User: Target, a phage N-6-adenine-methyltransferase from Eubacteriales: MFCNPPYGRQITDWVRKGYEESKKPGTLVVMLIPARTDTSYFHDYIFHGKADEVRFIRGRLTFTDEDGNPTKDAKGRPCSAPFPSAVVIWRSKDMAQSLRDMVLDLIKDRDMTANEIAVTLSDRGQQVSRSDVGPILTKAQAAGLIRNAGKRECSVTGRSAIAWKAEKEVFHGNKPNHKGNPEGEL
Starting minibinder: MTERELRRVIDRNPALLSAEFELPSKGGEQLFAMLTWNSKTGRGTASVYSPERDEITEEPFELEAPR

Structure prediction before any mutation:
């Protein structure tokens, strides 16, 4: 039997509180929670693009410490695995907006994979992972700001990944659009 | 703050990670954790939830402001 208490009464409210706190300006929330992906709190607050990053902790192997000491139960036996854990990260909208601007600036003159972008920003002191960068790239593509330039070997992972490239022109508002059409065409 | 700095905060607060690696005092109680951090002030709270006790414990922490 899992030691998970019933039930999402407290844990669901606690996860919801973290999600809601992350909406405050300048706020970062990091949670360690059960990786119970079938629960309402995963579907309501984590999946479907709500979390900026989810990192699943590897099973029993990730639960030993770096010294190789296994977790032990009250009888001194190595624990059978409790259920797996996940680390979930949420960022406020203003932190995500600033991050978006940095991503676009990085790829303005060169293509980059999501992991290359994430590592570059992390080396510059930002609090980012690849899962933060992915949704930004998807939204920027939908807005016509960047394009998928094909796959190439990622310099970070050594694996094939999409390289993202800025569109050659971004409409800045100096191009007339529907409102305020300067031609005045009747 | 960087992800490495946040990782360091997590690593140095064993109550936040005891569910992964430690034997709680009674039968391997699994614990869960939340860190809430404000990038403008460099301040936050760490809370630990005990599902068996239905309890949340909080403590403040402070890191260098990023920027």
Where do they meet?

Model: The binder's first strand pairs with the target's backbone at G26, L28, V30 and L32. Its sheet covers target W14, and its helix lies near target V30 and R55. Every structure here, and every gain, loss or tie, is computed rather than measured.

User: What does the binder substitution A33L do?

Model: Predicted binding is unchanged. This first-strand position keeps its backbone hydrogen bond to target L32 but stops packing against it, while binder L35 picks up target V30. The parent sequence stays.

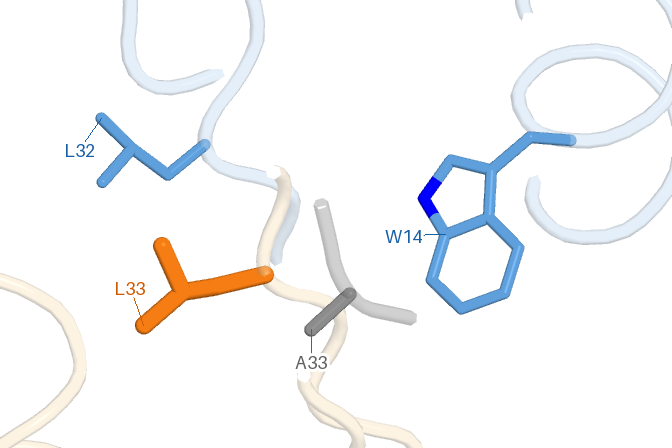
A33L beside target W14 and L32, with the old side chain gray, the new one orange and target residues blue. These views use one predicted model apiece and draw its polar contacts as dashes; the text follows the consensus of the predictions, so the two can differ.

User: And T36I, along that strand?

Model: This mutant ranks higher and becomes the parent sequence. Threonine only grazes target T27, L28 and V29, whereas isoleucine packs against E21 and V29. Replacing a hydroxyl with hydrocarbon probably suits this patch.

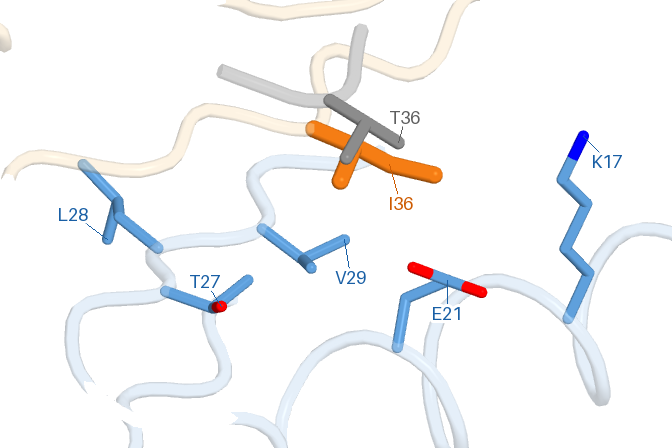
T36I with target K17, E21, T27, L28 and V29.

User: What about W37Y next door?

Model: The predicted effect is neutral, so tryptophan stays. Tyrosine loses the packing on target L28 but retains the backbone hydrogen bond, which may matter more.

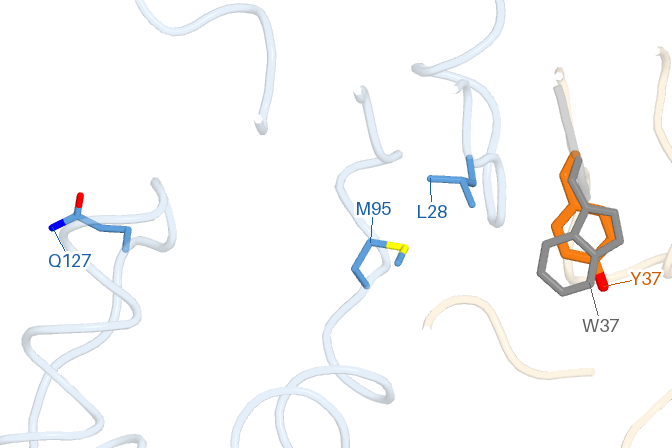
W37Y with target L28, M95 and Q127.

User: And W37Y together with E3Y?

Model: It also ranks level with the parent sequence. Y37 behaves as before, and neither residue at helix position 3 holds a steady target contact.

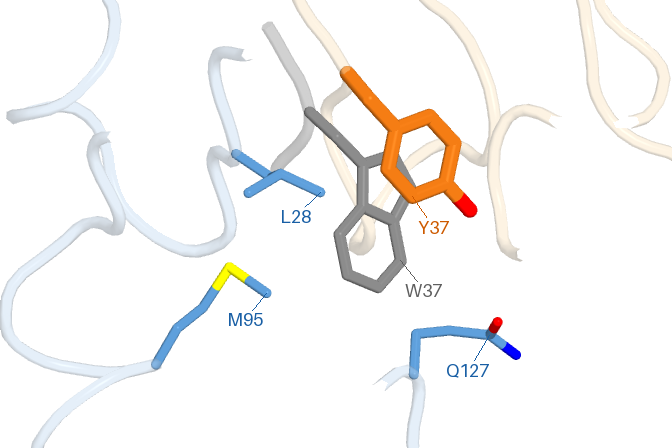
W37Y with target L28, M95 and Q127.

User: How does D11E fare?

Model: The calculation shows no preference. Both acids lack a lasting target contact from this helix position, and aspartate stays.

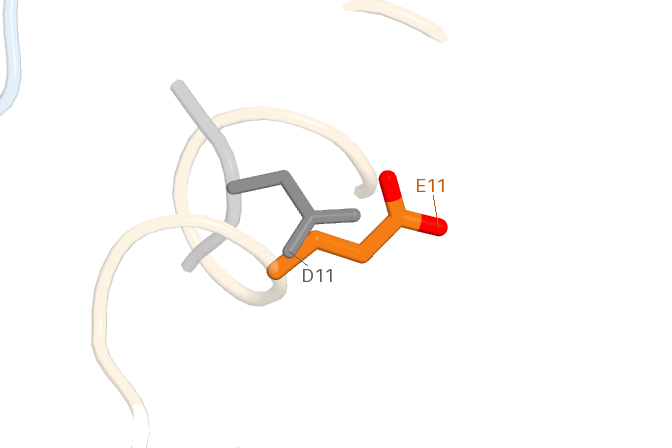
D11E, with no target residue near enough to draw.

User: What about I36L with E58Q?

Model: The pair is strongly disfavored by the calculation. Leucine keeps target E21 but loses V29, while Q58, on the third strand, trades a glancing contact with target K17 for a hydrogen bond to Y7. Altered branching or lost charge could be responsible.

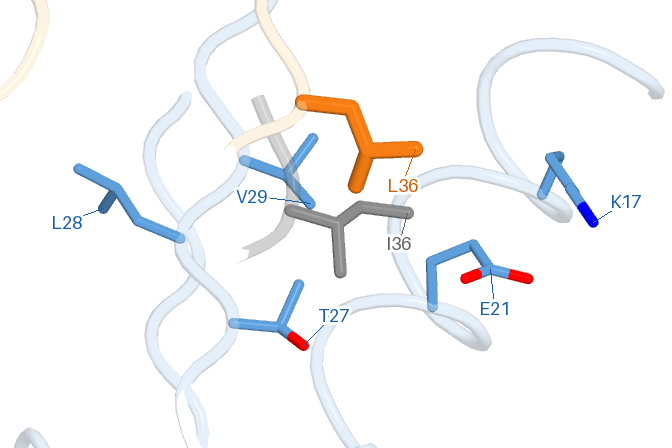
I36L with target K17, E21, T27, L28 and V29.

User: What does M34F do in the first strand?

Model: Predicted binding is reduced. Methionine nestles among target W14, G18, V29 and M31; phenylalanine keeps only W14 and M31. Binder F32 and S47 also stop packing on target W14, suggesting that the rigid ring disturbs the fit.

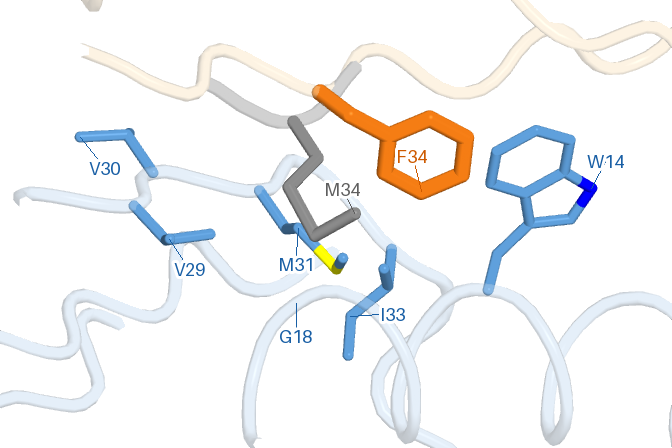
M34F with target W14, G18, V29 and M31.

User: And M34K with R53G?

Model: This mutant ranks far lower, and no reliable bound arrangement emerges. Lysine would put a charge in methionine's nonpolar pocket, a plausible cost. Binder R53 has no steady target contact, but glycine might loosen its loop.

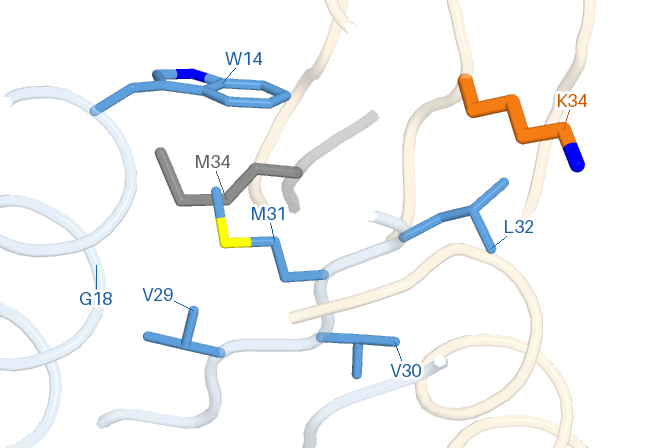
M34K laid onto the parent's pose, with target W14, G18, V29 and M31.

User: What about M34T?

Model: The predicted effect is negative. Of methionine's partners, threonine keeps only target M31, and is probably too short to fill the pocket.

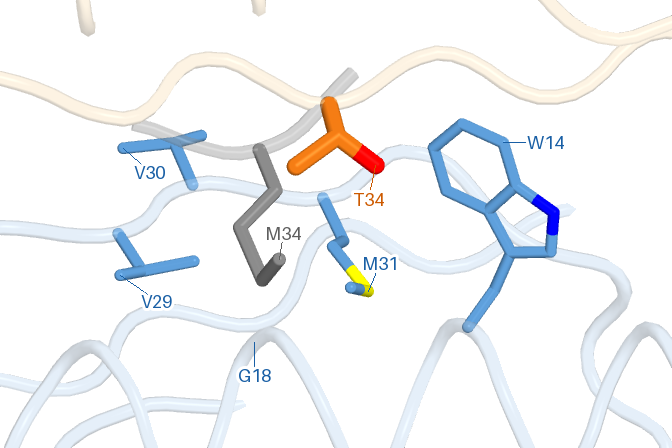
M34T with target W14, G18, V29 and M31.

User: And M34I with S47V?

Model: Together they are predicted to destabilize the complex greatly, leaving its geometry uncertain. Valine cannot make the hydrogen bond that second-strand S47 forms with target W14, and isoleucine may fit methionine's pocket poorly. Their effects cannot be separated.

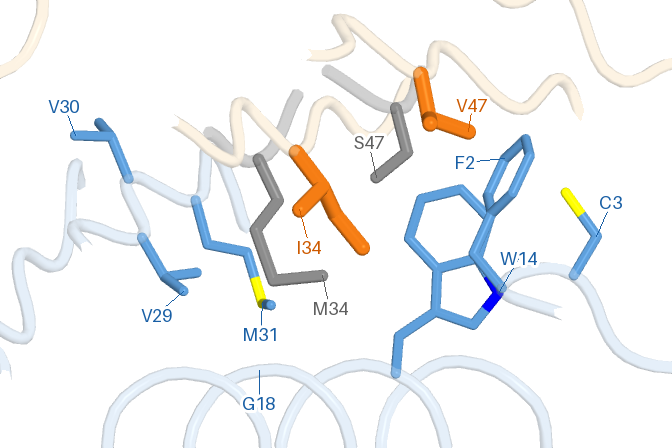
M34I and S47V with target W14, G18, V29 and M31.

User: What does V9A do in the helix?

Model: Predicted binding is about the same. Valine merely brushes target V30 and V87, so alanine apparently gives up little. The parent sequence stays.

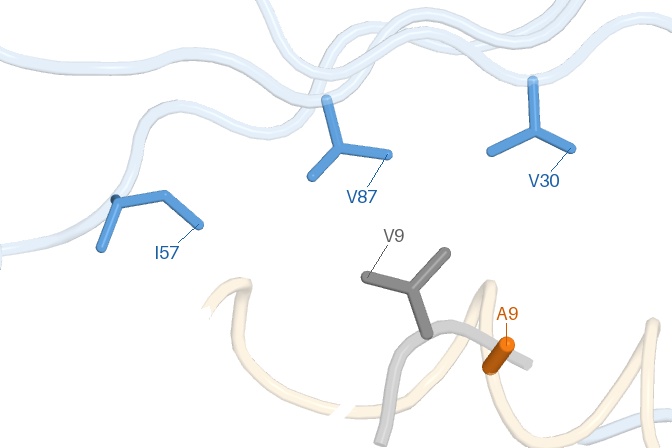
V9A with target V30, I57 and V87.

User: And N13Q with P14V?

Model: This mutant ranks far higher and is the new parent sequence. Q13 packs on target V30, which asparagine hardly reaches, and position 14 moves from target Q127 to V87. The binder shifts, bringing its E3 against target A96 and its L6 against R91 and M95. Added nonpolar contact and removal of a helix-disrupting proline may both help, but neither substitution is isolated.

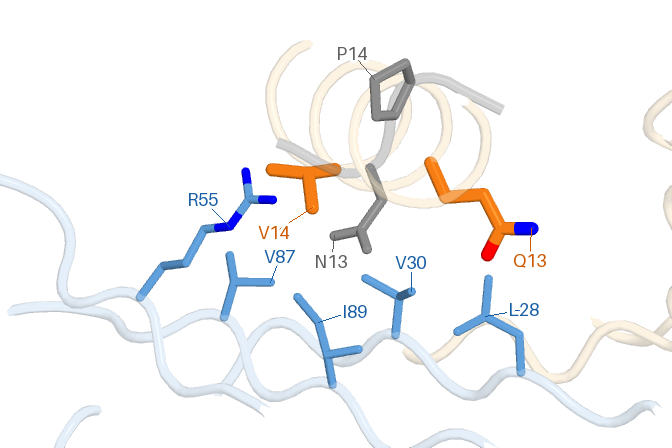
N13Q and P14V with target L28, V30, V87 and I89, the old binder laid onto the new pose.

User: What about V14Q with S18I?

Model: Predicted binding is sharply reduced. I18 gains packing on target L32, but Q14 loses V87, and binder E3 and L6 leave target R91. A polar residue may suit position 14 poorly, though S18I could contribute.

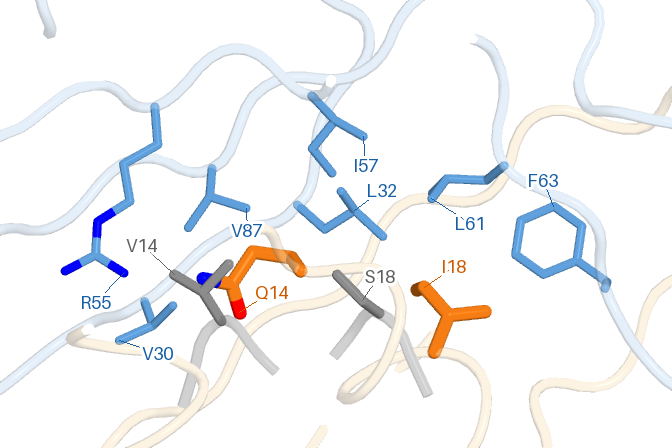
V14Q and S18I with target V30, L32 and V87.

User: How does E3D fare?

Model: It ranks lower. In the current parent sequence, glutamate forms a salt bridge with target R91 and packs on A96; aspartate pairs with R55 instead. With charge conserved, reach appears to matter in this pose.

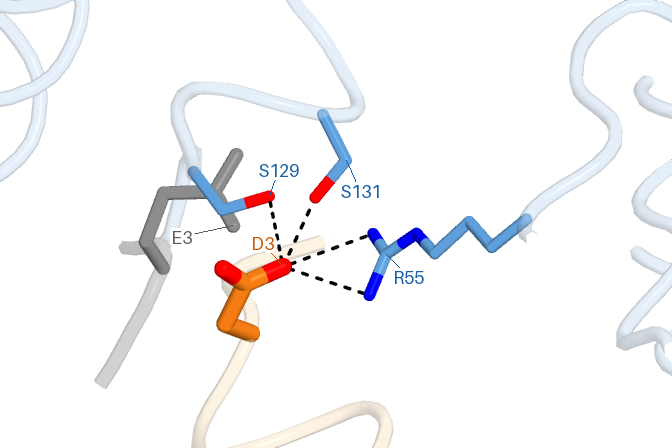
E3D with target R55, S129 and S131, the old binder laid onto the new pose.

User: And Q30L with F32I?

Model: The predicted effect is strongly negative. Loop residue 30 moves from target F63 to P34. On the first strand, isoleucine keeps target W14 but exchanges phenylalanine's contacts with L32, I33 and P34 for Y7 and I11. Either substitution could be responsible.

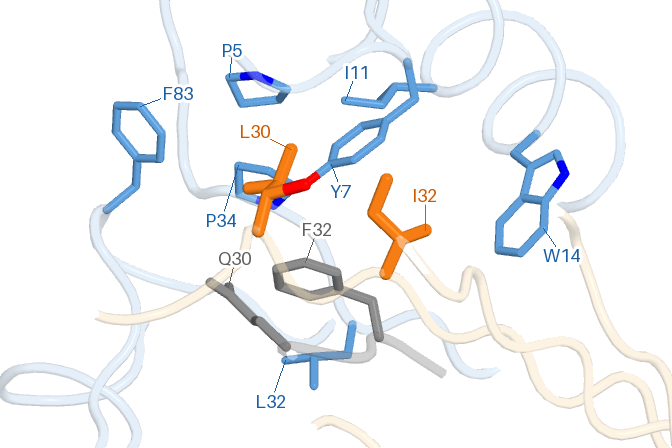
Q30L and F32I with target Y7, I11, W14, L32 and P34.

User: What does S39D do, just past that strand?

Model: The calculation strongly disfavors it. Aspartate keeps the backbone pairing with target G26 and packs on G26 and M95, but loses serine's additional hydrogen bond to the G26 backbone. That hydroxyl may help position the binder, whose L6 now leaves target R91 and M95.

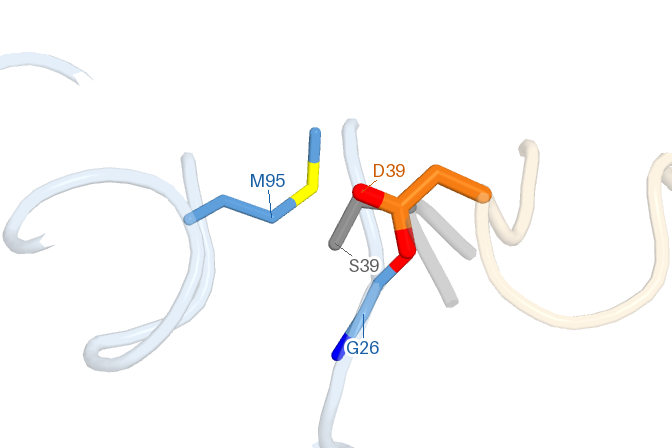
S39D with target G26 and M95.

User: What about Q30L alone?

Model: It ranks far lower. Glutamine rests on target F63, whereas leucine finds no steady partner, and binder E3 and L6 lose target R91. This substitution could therefore account for the drop with F32I, leaving the effect of F32I unknown.

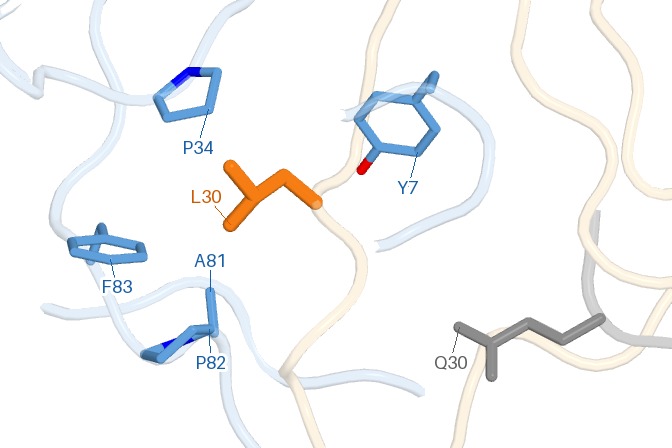
Q30L with target Y7, P34, P82 and F83, the old binder laid onto the new pose.

User: And L23F, in the same loop?

Model: Predicted binding is greatly reduced. Leucine only skims target T62, and phenylalanine makes no lasting contact, so local contacts do not explain the drop. The pose shifts, and binder L6 and I10 lose target M95 and L28, respectively.

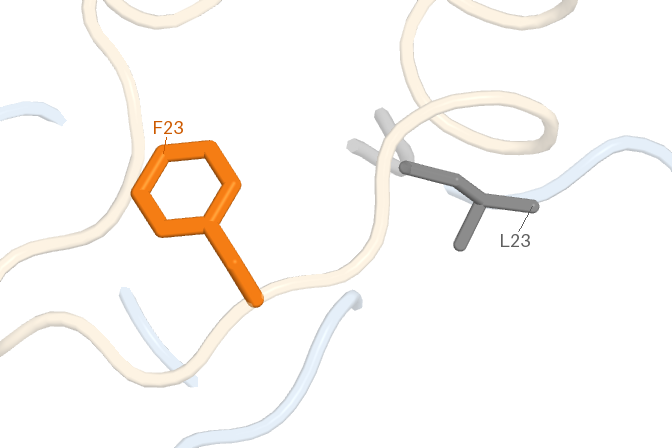
L23F with the old binder laid onto the new pose and no target residue near enough to draw.

User: Which design is best overall?

Model: The one carrying T36I, N13Q and P14V, which ranks far above the start and has a confidently predicted interface.

Its sequence: MTERELRRVIDRQVALLSAEFELPSKGGEQLFAMLIWNSKTGRGTASVYSPERDEITEEPFELEAPR

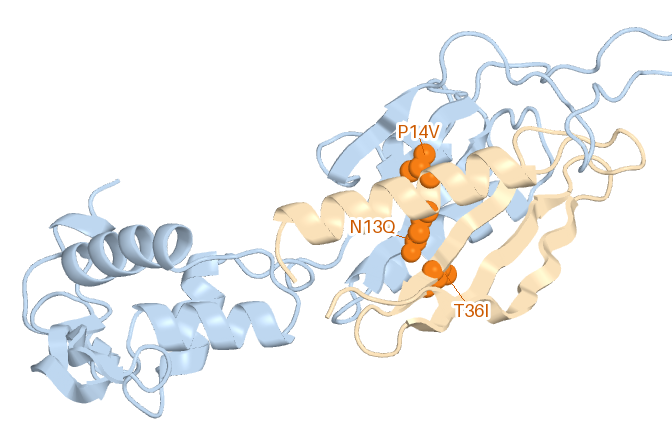
The final complex, with the target pale blue, the binder pale orange and side chains that differ from the start as orange spheres.

User: What does this target want from a binder?

Model: The predictions favor a strand whose backbone, at binder positions 33, 35, 37 and 39, pairs with target L32, V30, L28 and G26. Along it, they favor flexible, nonpolar methionine at 34 between target W14 and V29, isoleucine at 36 against target E21 and V29, and serine at 39 to bond with target G26. Binder F32, S47, Y49 and I56 surround target W14, though their individual contributions are untested.

On the helix, they favor Q13 and V14 together, covering target V30 and V87, and glutamate at 3, long enough to reach target R91. Binder positions 9, 11, 33 and 37 tolerate the substitutions tried, although D11 pairs with target R55 in the final model and may matter more there.

They disfavor a rigid ring or a short side chain at binder position 34, aspartate at 3 or 39, and the loop substitutions Q30L and L23F, where adding hydrophobic surface earns no steady contact of its own.